The target is pyocin activator protein PrtN from Pseudomonadota.

Target sequence: MQDSFTQQIPILLSVRQFADKHSAFSQGSLRNLIFLSQNRNTSRGIIPGNGLDVALIRIGRKLLIDEAKFFQWIDEQQETGK

Starting minibinder, 87 residues: GEEELEELVEELERELEGEDPEDAEWYRLKRAYDSLFRFIDEARREGLSFEEIRRRAKRQSRRVQERFIDNFDEMIDSYIRRYRAAQ

A model of the two together, with the target as the first chain:
């Protein structure tokens, strides 16, 4: 039997690894969601991100996705149009 | 035009040589998206309607899409929608 603590450690995946594991998401679709997660400065002010940044981890130039937080974010999007 | 896009691709490839391939692809996409978003913002500052901006951005993105990603159209729609909501 596995240790009861195995679910305490977040599962971190690269964009490629995430798409390989979850075939419902292409690498392109994941990158689009990630690009929209950041606030953007415009001539009319800041366009706020889509909220996905809570699931993203940057270590230097590497970008990783926290799997559990990503799917929690997905659930929130399906319940709201806000 | 096309010559500028080819030079952008070549420059990005030189800058990203020697990096992890996934990280290199990320930088390549980021620069292409940032350029497209600047195009959209400049058009809005010039007073173009969102309908005209969307048409021009999608035309512009088709010249880039084959080299970077195939979802620029969806990204343009999503970005313009968020731009409108922020007004």
């Amino acid at each position: 039997m596995q240790d009861s603590f195995t679910q305490q450690i977040p599962i971190l995946l690269s964009v490629r690894q995430f798409a390989d594991k979850h075939s419902a998401f292409s690498q392109g679709s994941l990158r689009n969601l990630i690009f929209l997660s950041q606030n953007r400065n415009t001539s009319r002010g800041i366009i706020p991100g889509n909220g996905l940044d809570v699931a993203l981890i940057r270590i230097g130039r590497k970008l990783l996705i926290d799997e559990a937080k990503f799917f929690q974010w997905i659930d929130e999007q399906q319940e709201t149009g806000k | 035009g096309e010559e500028e896009l080819e030079e952008l691709v070549e420059e990005l490839e030189r800058e990203l040589e020697g990096e992890d391939p996934e990280d290199a692809e990320w930088y390549r996409l980021k620069r292409a998206y940032d350029s497209l978003f600047r195009f959209i913002d400049e058009a809005r500052r010039e007073g173009l309607s969102f309908e005209e901006i969307r048409r021009r951005a999608k035309r512009q993105s088709r010249r880039v899409q084959e080299r970077f990603i195939d979802n620029f159209d969806e990204m343009i729609d999503s970005y313009i929608r968020r731009y409108r909501a922020a007004q």

Every structure and every verdict on binding here is computed, and none is measured.

What happens when E74K reverses a charge on the binder's helix 4?

Result: The design is predicted to bind worse than the start, which serves as the reference. Binder Glu74 only grazes target Asn32, and with lysine the binder cannot be placed reliably. So faint a contact does not explain the loss.

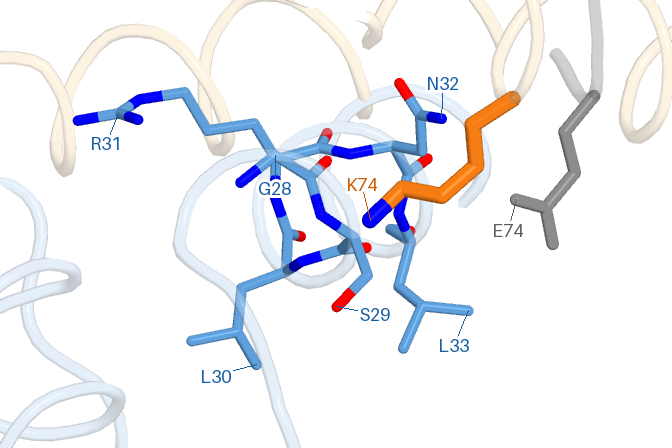
E74K laid onto the reference pose, with the old side chain gray, the new one orange and target residues, including Arg31 and Asn32, blue. The close-ups each come from a single predicted structure, whose polar contacts are dashed; the text counts only contacts that most of the models share.

What if E74G removes that side chain altogether?

Result: Predicted binding is again worse, and no dependable complex emerges. Since lysine and glycine both fall short, the glutamate itself may be useful, perhaps for its charge or its support of the helix.

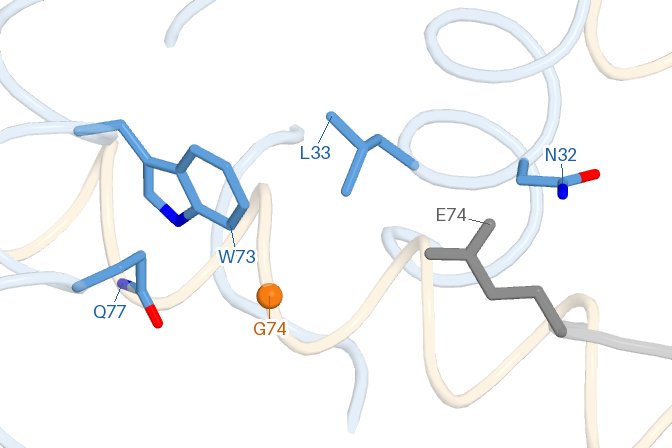
E74G laid onto the reference pose, near target Asn32, Leu33, Trp73 and Gln77.

How does Y33F, which takes a hydroxyl off helix 2, compare?

Result: It is predicted to bind worse. Binder Tyr33 hydrogen-bonds to target Asn32 and rests against Phe35. Phenylalanine keeps the bulk but cannot make that bond, which may be a poor trade, although its placement is too uncertain to tell.

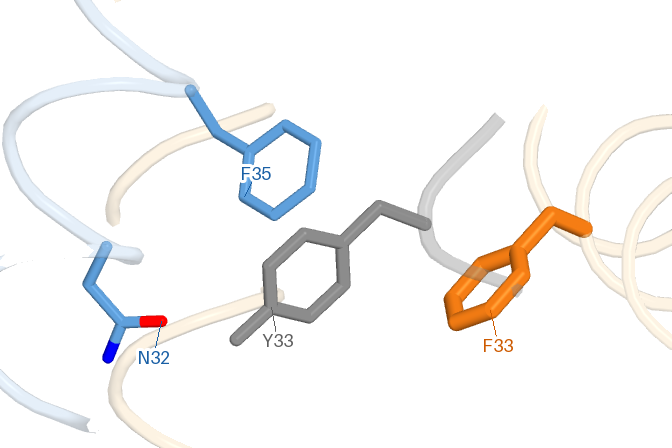
Y33F overlaid on the reference pose, beside target Asn32 and Phe35.

What does N71D do by turning an amide into an acid in a binder loop?

Result: This design is predicted to bind worse, with no clear docking position. Binder Asn71 lies against target Gly28 and Asn32, and its backbone hydrogen-bonds to the latter. Aspartate has nearly the same shape, so the new charge is a plausible cause.

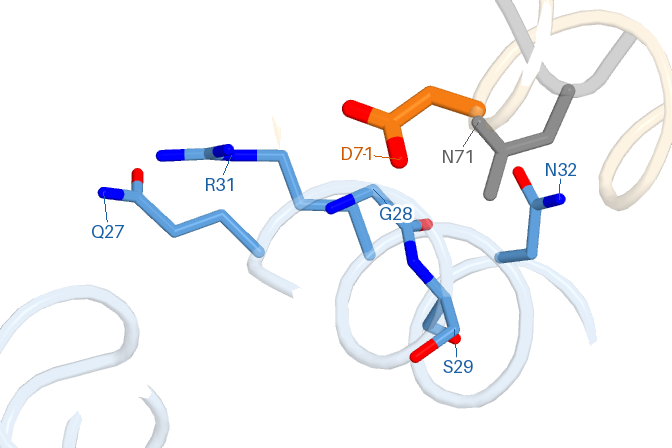
N71D on the reference pose, with target Gly28, Arg31 and Asn32.

How does a smaller, more polar ring fare on helix 4, with Y83H?

Result: The binder is predicted to bind worse. Its Tyr83 leans on target Arg44 and Ile47, whereas the histidine version has no trustworthy pose. A broader ring probably covers those side chains more effectively.

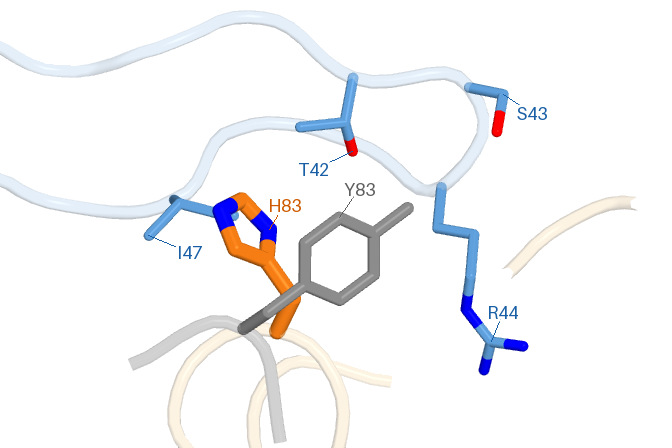
Y83H laid onto the reference pose, near target Thr42, Arg44 and Ile47.

What follows when D41L puts a hydrophobic side chain on helix 2?

Result: Worse binding is predicted, and the arrangement of the complex becomes uncertain. Binder Asp41 touches target Thr42 and hydrogen-bonds to both the backbone and side chain of Ser43. Leucine's side chain cannot accept hydrogen bonds, a likely reason for the decline.

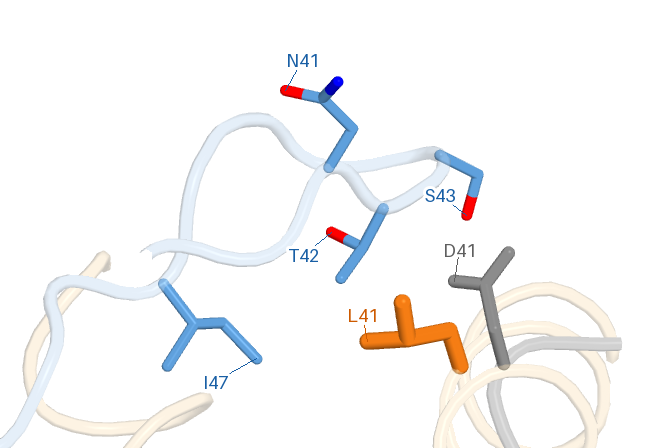
D41L overlaid on the reference pose, beside target Thr42 and Ser43.

And E22Y, which trades an acid for an aromatic ring early in helix 2?

Result: It too is predicted to bind worse. Binder Glu22 hydrogen-bonds to the backbone of target Arg16, while the tyrosine design finds no convincing fit. A flexible carboxylate may suit this spot better than a rigid ring.

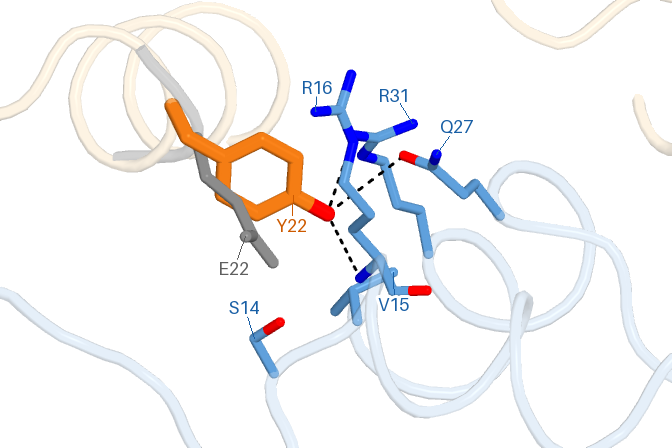
E22Y with target Ser14, Val15 and Arg16.

What is the effect of R82L, removing a positive charge from helix 4?

Result: The design is predicted to bind about as well, so the start remains the reference. Binder Arg82 hydrogen-bonds to the target backbone at Pro48 and Gly49 and lies along Gly49 and Asn50. Leucine meets target Leu36 instead, and this hydrophobic contact may offset the lost polar ones.

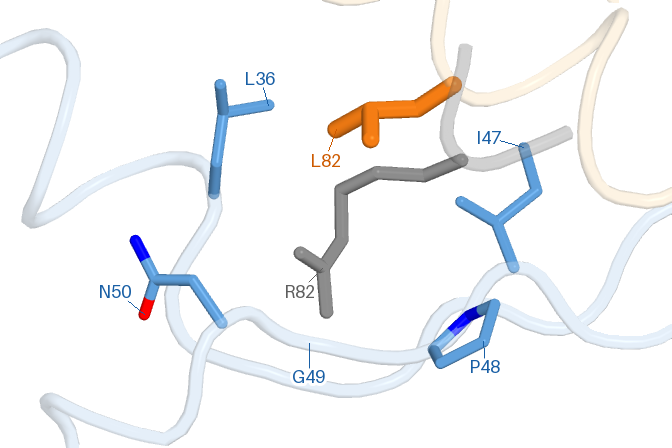
R82L among target Leu36, Pro48, Gly49 and Asn50.

What happens when Y33G strips a whole side chain from helix 2?

Result: This design is predicted to bind far better and becomes the reference. Gly33 gives up the tyrosine's bond to target Asn32 and only brushes Phe35, but contacts change elsewhere. Binder Glu15 gains a salt bridge to target Arg61, the binder's Phe68 backbone bonds to target Arg31, and binder Ile69 settles against target Asn32. Meanwhile binder Lys30 leaves target Phe35, and binder Asn71 loses its Gly28 contact and its backbone bond to Asn32.

Phenylalanine hurt at this position, yet the hydroxyl is evidently dispensable. One reading is that the ring obstructs a better fit, a cost that tyrosine's hydrogen bond partly repays.

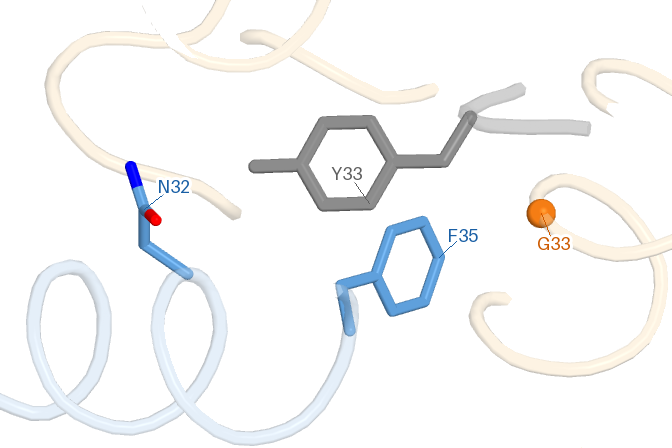
Y33G beside target Asn32 and Phe35.

With Gly33 in place, how does the charge reversal E25R fare on helix 2?

Result: Predicted binding is about the same, and the change is not kept. Binder Glu25 scarcely reaches target Arg31. Arginine brings a like charge near it, and the salt bridge from binder Glu15 to target Arg61 disappears, apparently at little net cost.

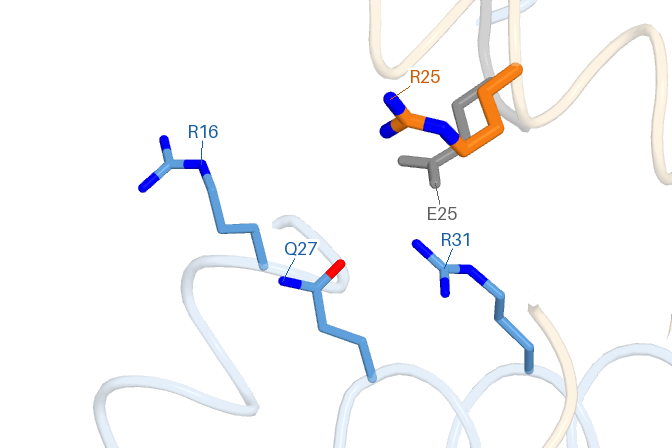
E25R near target Arg16, Gln27 and Arg31.

What comes of F37Q, exchanging a ring for an amide on helix 2?

Result: The binder is predicted to bind far better, and the reference now carries Y33G+F37Q. Binder Phe37 rested on target Arg40. Glutamine keeps that contact, adds Thr42 and hydrogen-bonds to the backbone of Asn41, suggesting that this target strand favors a partner able to bond as well as pack.

The binder also shifts. The backbones of its Glu15 and Glu25 now bond to target Arg61, and Glu25 meets target Val15. In exchange, binder Glu22 loses its bond to the target's Arg16 backbone, and binder Asp23 and Trp26 stop packing against target Lys62 and Ile34, respectively. The gain may owe something to this wider rearrangement.

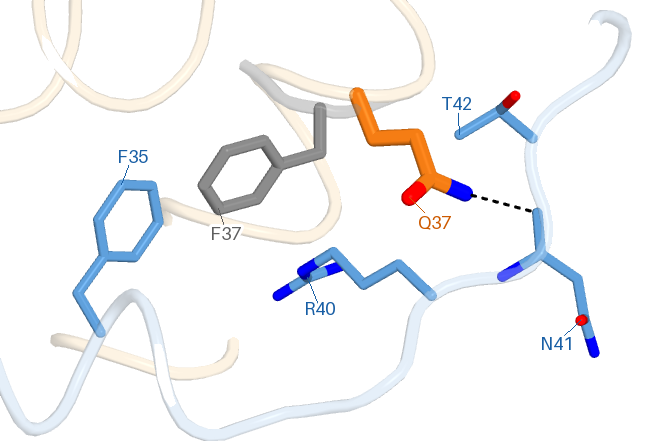
F37Q with target Phe35, Arg40, Asn41 and Thr42.

What does D73A do by trimming an acid from helix 4?

Result: Far worse binding is predicted, with no reliable placement. Binder Asp73 has no lasting contact with the target, so the interface offers no explanation. It might stabilize the binder's own helix or contribute a useful negative charge.

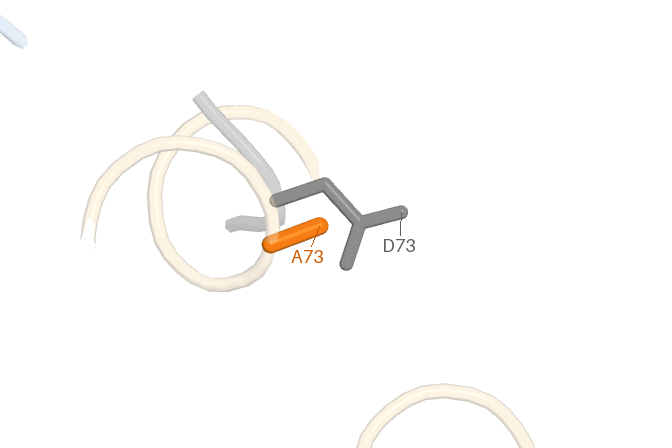
D73A laid onto the reference pose, with no target residue close enough to draw.

How about R28I, a branched hydrophobic residue for a basic one on helix 2?

Result: The design is predicted to bind much as before, and the reference stands. Neither side chain steadily touches the target. Elsewhere, binder Leu16 and Ala24 reach target Arg61 and binder Met75 reaches target Asn32, while binder Glu25 leaves target Leu63. Added contacts need not mean stronger predicted binding.

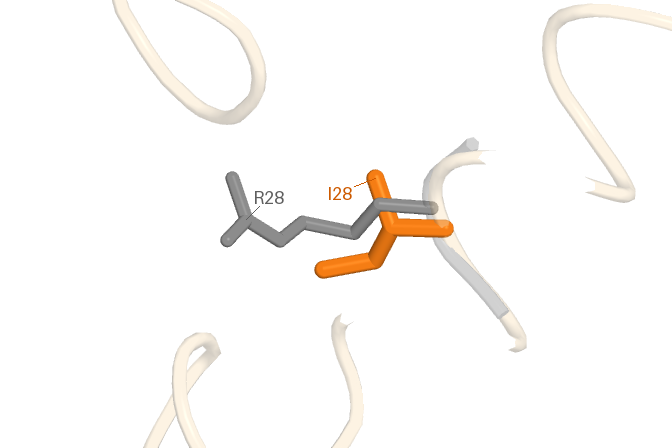
R28I, with no target residue near enough to show.

What if E22S puts a short polar side chain early in helix 2?

Result: It is predicted to bind far worse. In the current reference, binder Glu22 lies against target Ser14 and Arg16, with a hydrogen bond to the first and a salt bridge to the second. The serine design has no settled pose. As with tyrosine earlier, the missing carboxylate is a likely cause.

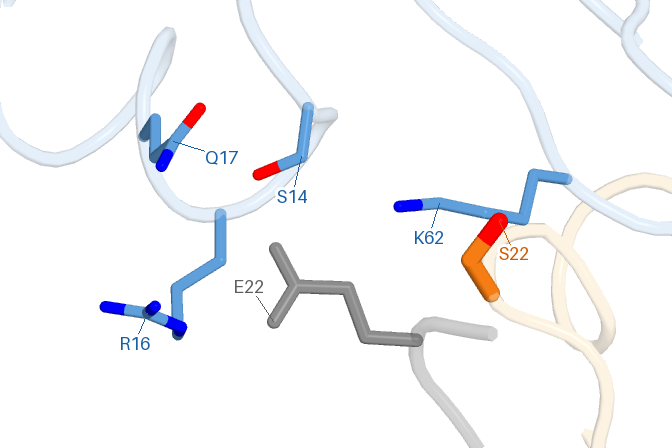
E22S on the reference pose, near target Ser14, Arg16, Gln17 and Lys62.

How does arginine do on helix 4 of this reference, with E74R?

Result: The prediction is far worse binding and an uncertain complex. Binder Glu74 still only skims target Asn32, yet lysine, glycine and arginine all do worse than it. Its negative charge may complement this arginine-rich target surface from a distance.

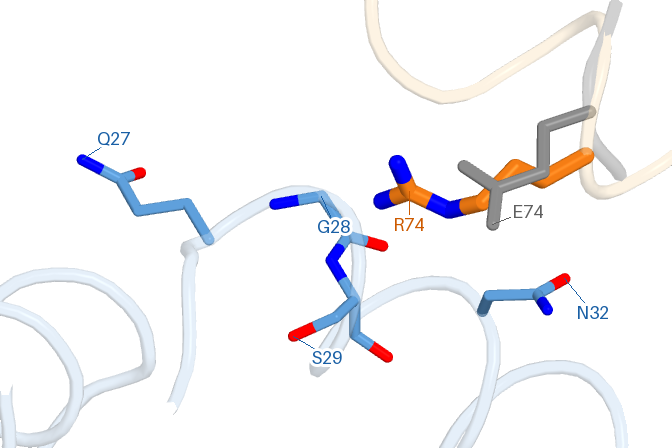
E74R overlaid on the reference pose, with target Gln27, Gly28, Ser29 and Asn32.

What happens when W26T swaps a large ring for a small branched side chain on helix 2?

Result: This design is predicted to bind far worse. Binder Trp26 spans target Gln38, Arg58 and Leu63 and bonds backbone to backbone with Arg61. Threonine retains only Leu63. Binder Glu25 also loses its Leu63 contact, and binder Tyr27 its backbone bond to Arg61, so the indole seems to hold this whole segment in position.

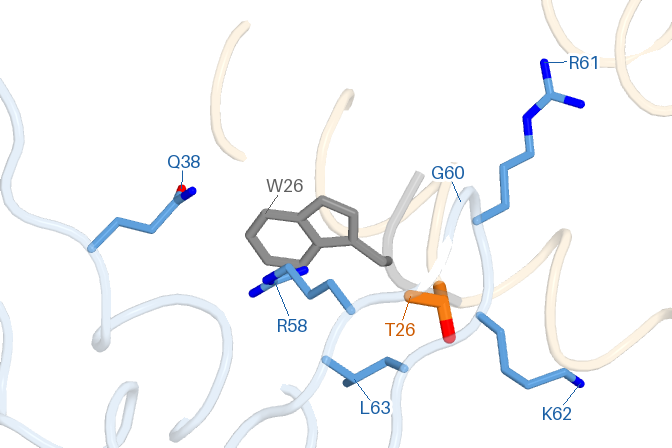
W26T among target Gln38, Arg58, Arg61 and Leu63.

And Y79V, which puts a compact hydrophobic residue on helix 4?

Result: Predicted binding is far worse. Binder Tyr79 reaches target Phe35, Arg40 and Ile47, while valine reaches only Phe35. Although binder Ala24 picks up target Arg61, binder Gln37 loses target Thr42 and binder Asp41 loses its bonds to target Ser43. The tyrosine probably helps seat helix 2 as well as its own helix.

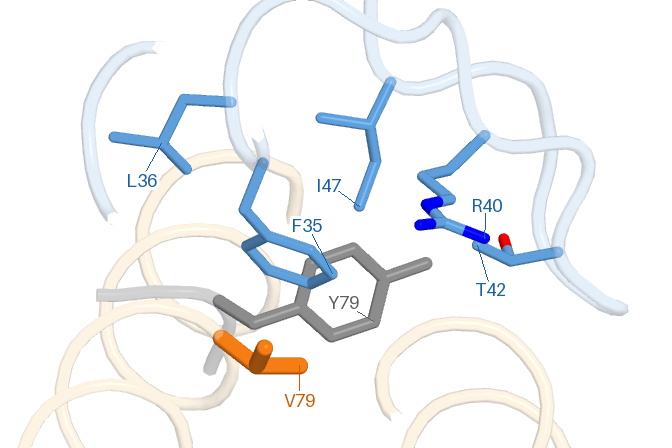
Y79V beside target Phe35, Arg40 and Ile47.

What does D41T do, offering a hydroxyl in place of a carboxylate on helix 2?

Result: The design is predicted to bind worse. Binder Asp41 holds target Thr42 and Ser43, but threonine makes no persistent contact. Binder Trp26 gains packing against target Arg61, while binder Glu15, Leu29 and Gln37 lose contacts with target Arg61, Arg31 and Thr42, respectively. Taken with leucine, this suggests that the site favors a carboxylate and that polarity alone is not enough.

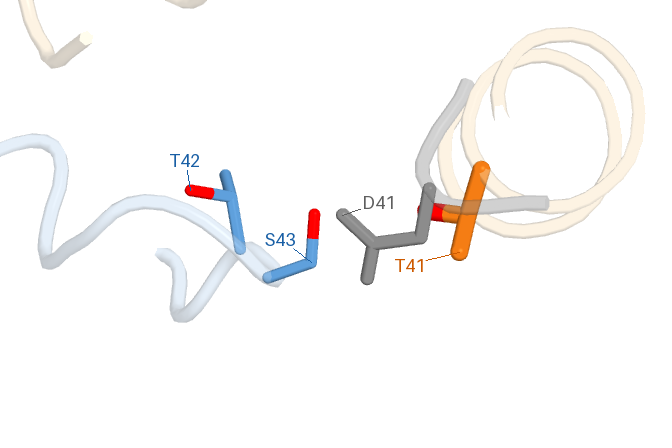
D41T beside target Thr42 and Ser43.

The best design overall is Y33G+F37Q, predicted to bind far better than the start, with a confidently modelled interface: GEEELEELVEELERELEGEDPEDAEWYRLKRAGDSLQRFIDEARREGLSFEEIRRRAKRQSRRVQERFIDNFDEMIDSYIRRYRAAQ

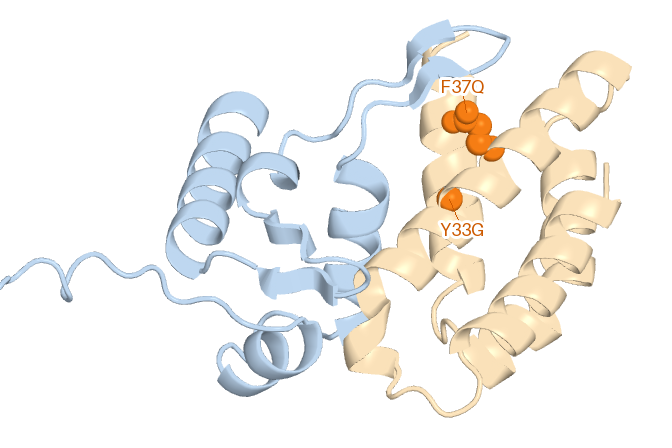
The whole final complex, with the target pale blue, the binder pale orange and the changes Y33G+F37Q as orange spheres.

What, then, does PrtN want from a binder? On helix 2, the predictions favor glycine over an aromatic ring at position 33, opposite target Phe35, and glutamine at 37 to bond with the target backbone at Asn41. They favor acids on either side: binder Glu22 for target Ser14 and Arg16, and binder Asp41 for target Ser43.

Large aromatics appear to carry the packing, with binder Trp26 across target Gln38, Arg58 and Leu63, binder Tyr79 across target Phe35, Arg40 and Ile47, and binder Tyr83 against target Arg44 and Ile47. Binder positions 25, 28 and 82 each tolerate the substitution tried.

The predictions argue against shrinking those aromatics, replacing the acids at 22 and 41, or making binder Asn71 acidic. They also favor keeping binder Asp73 and Glu74, even though these hardly meet the target.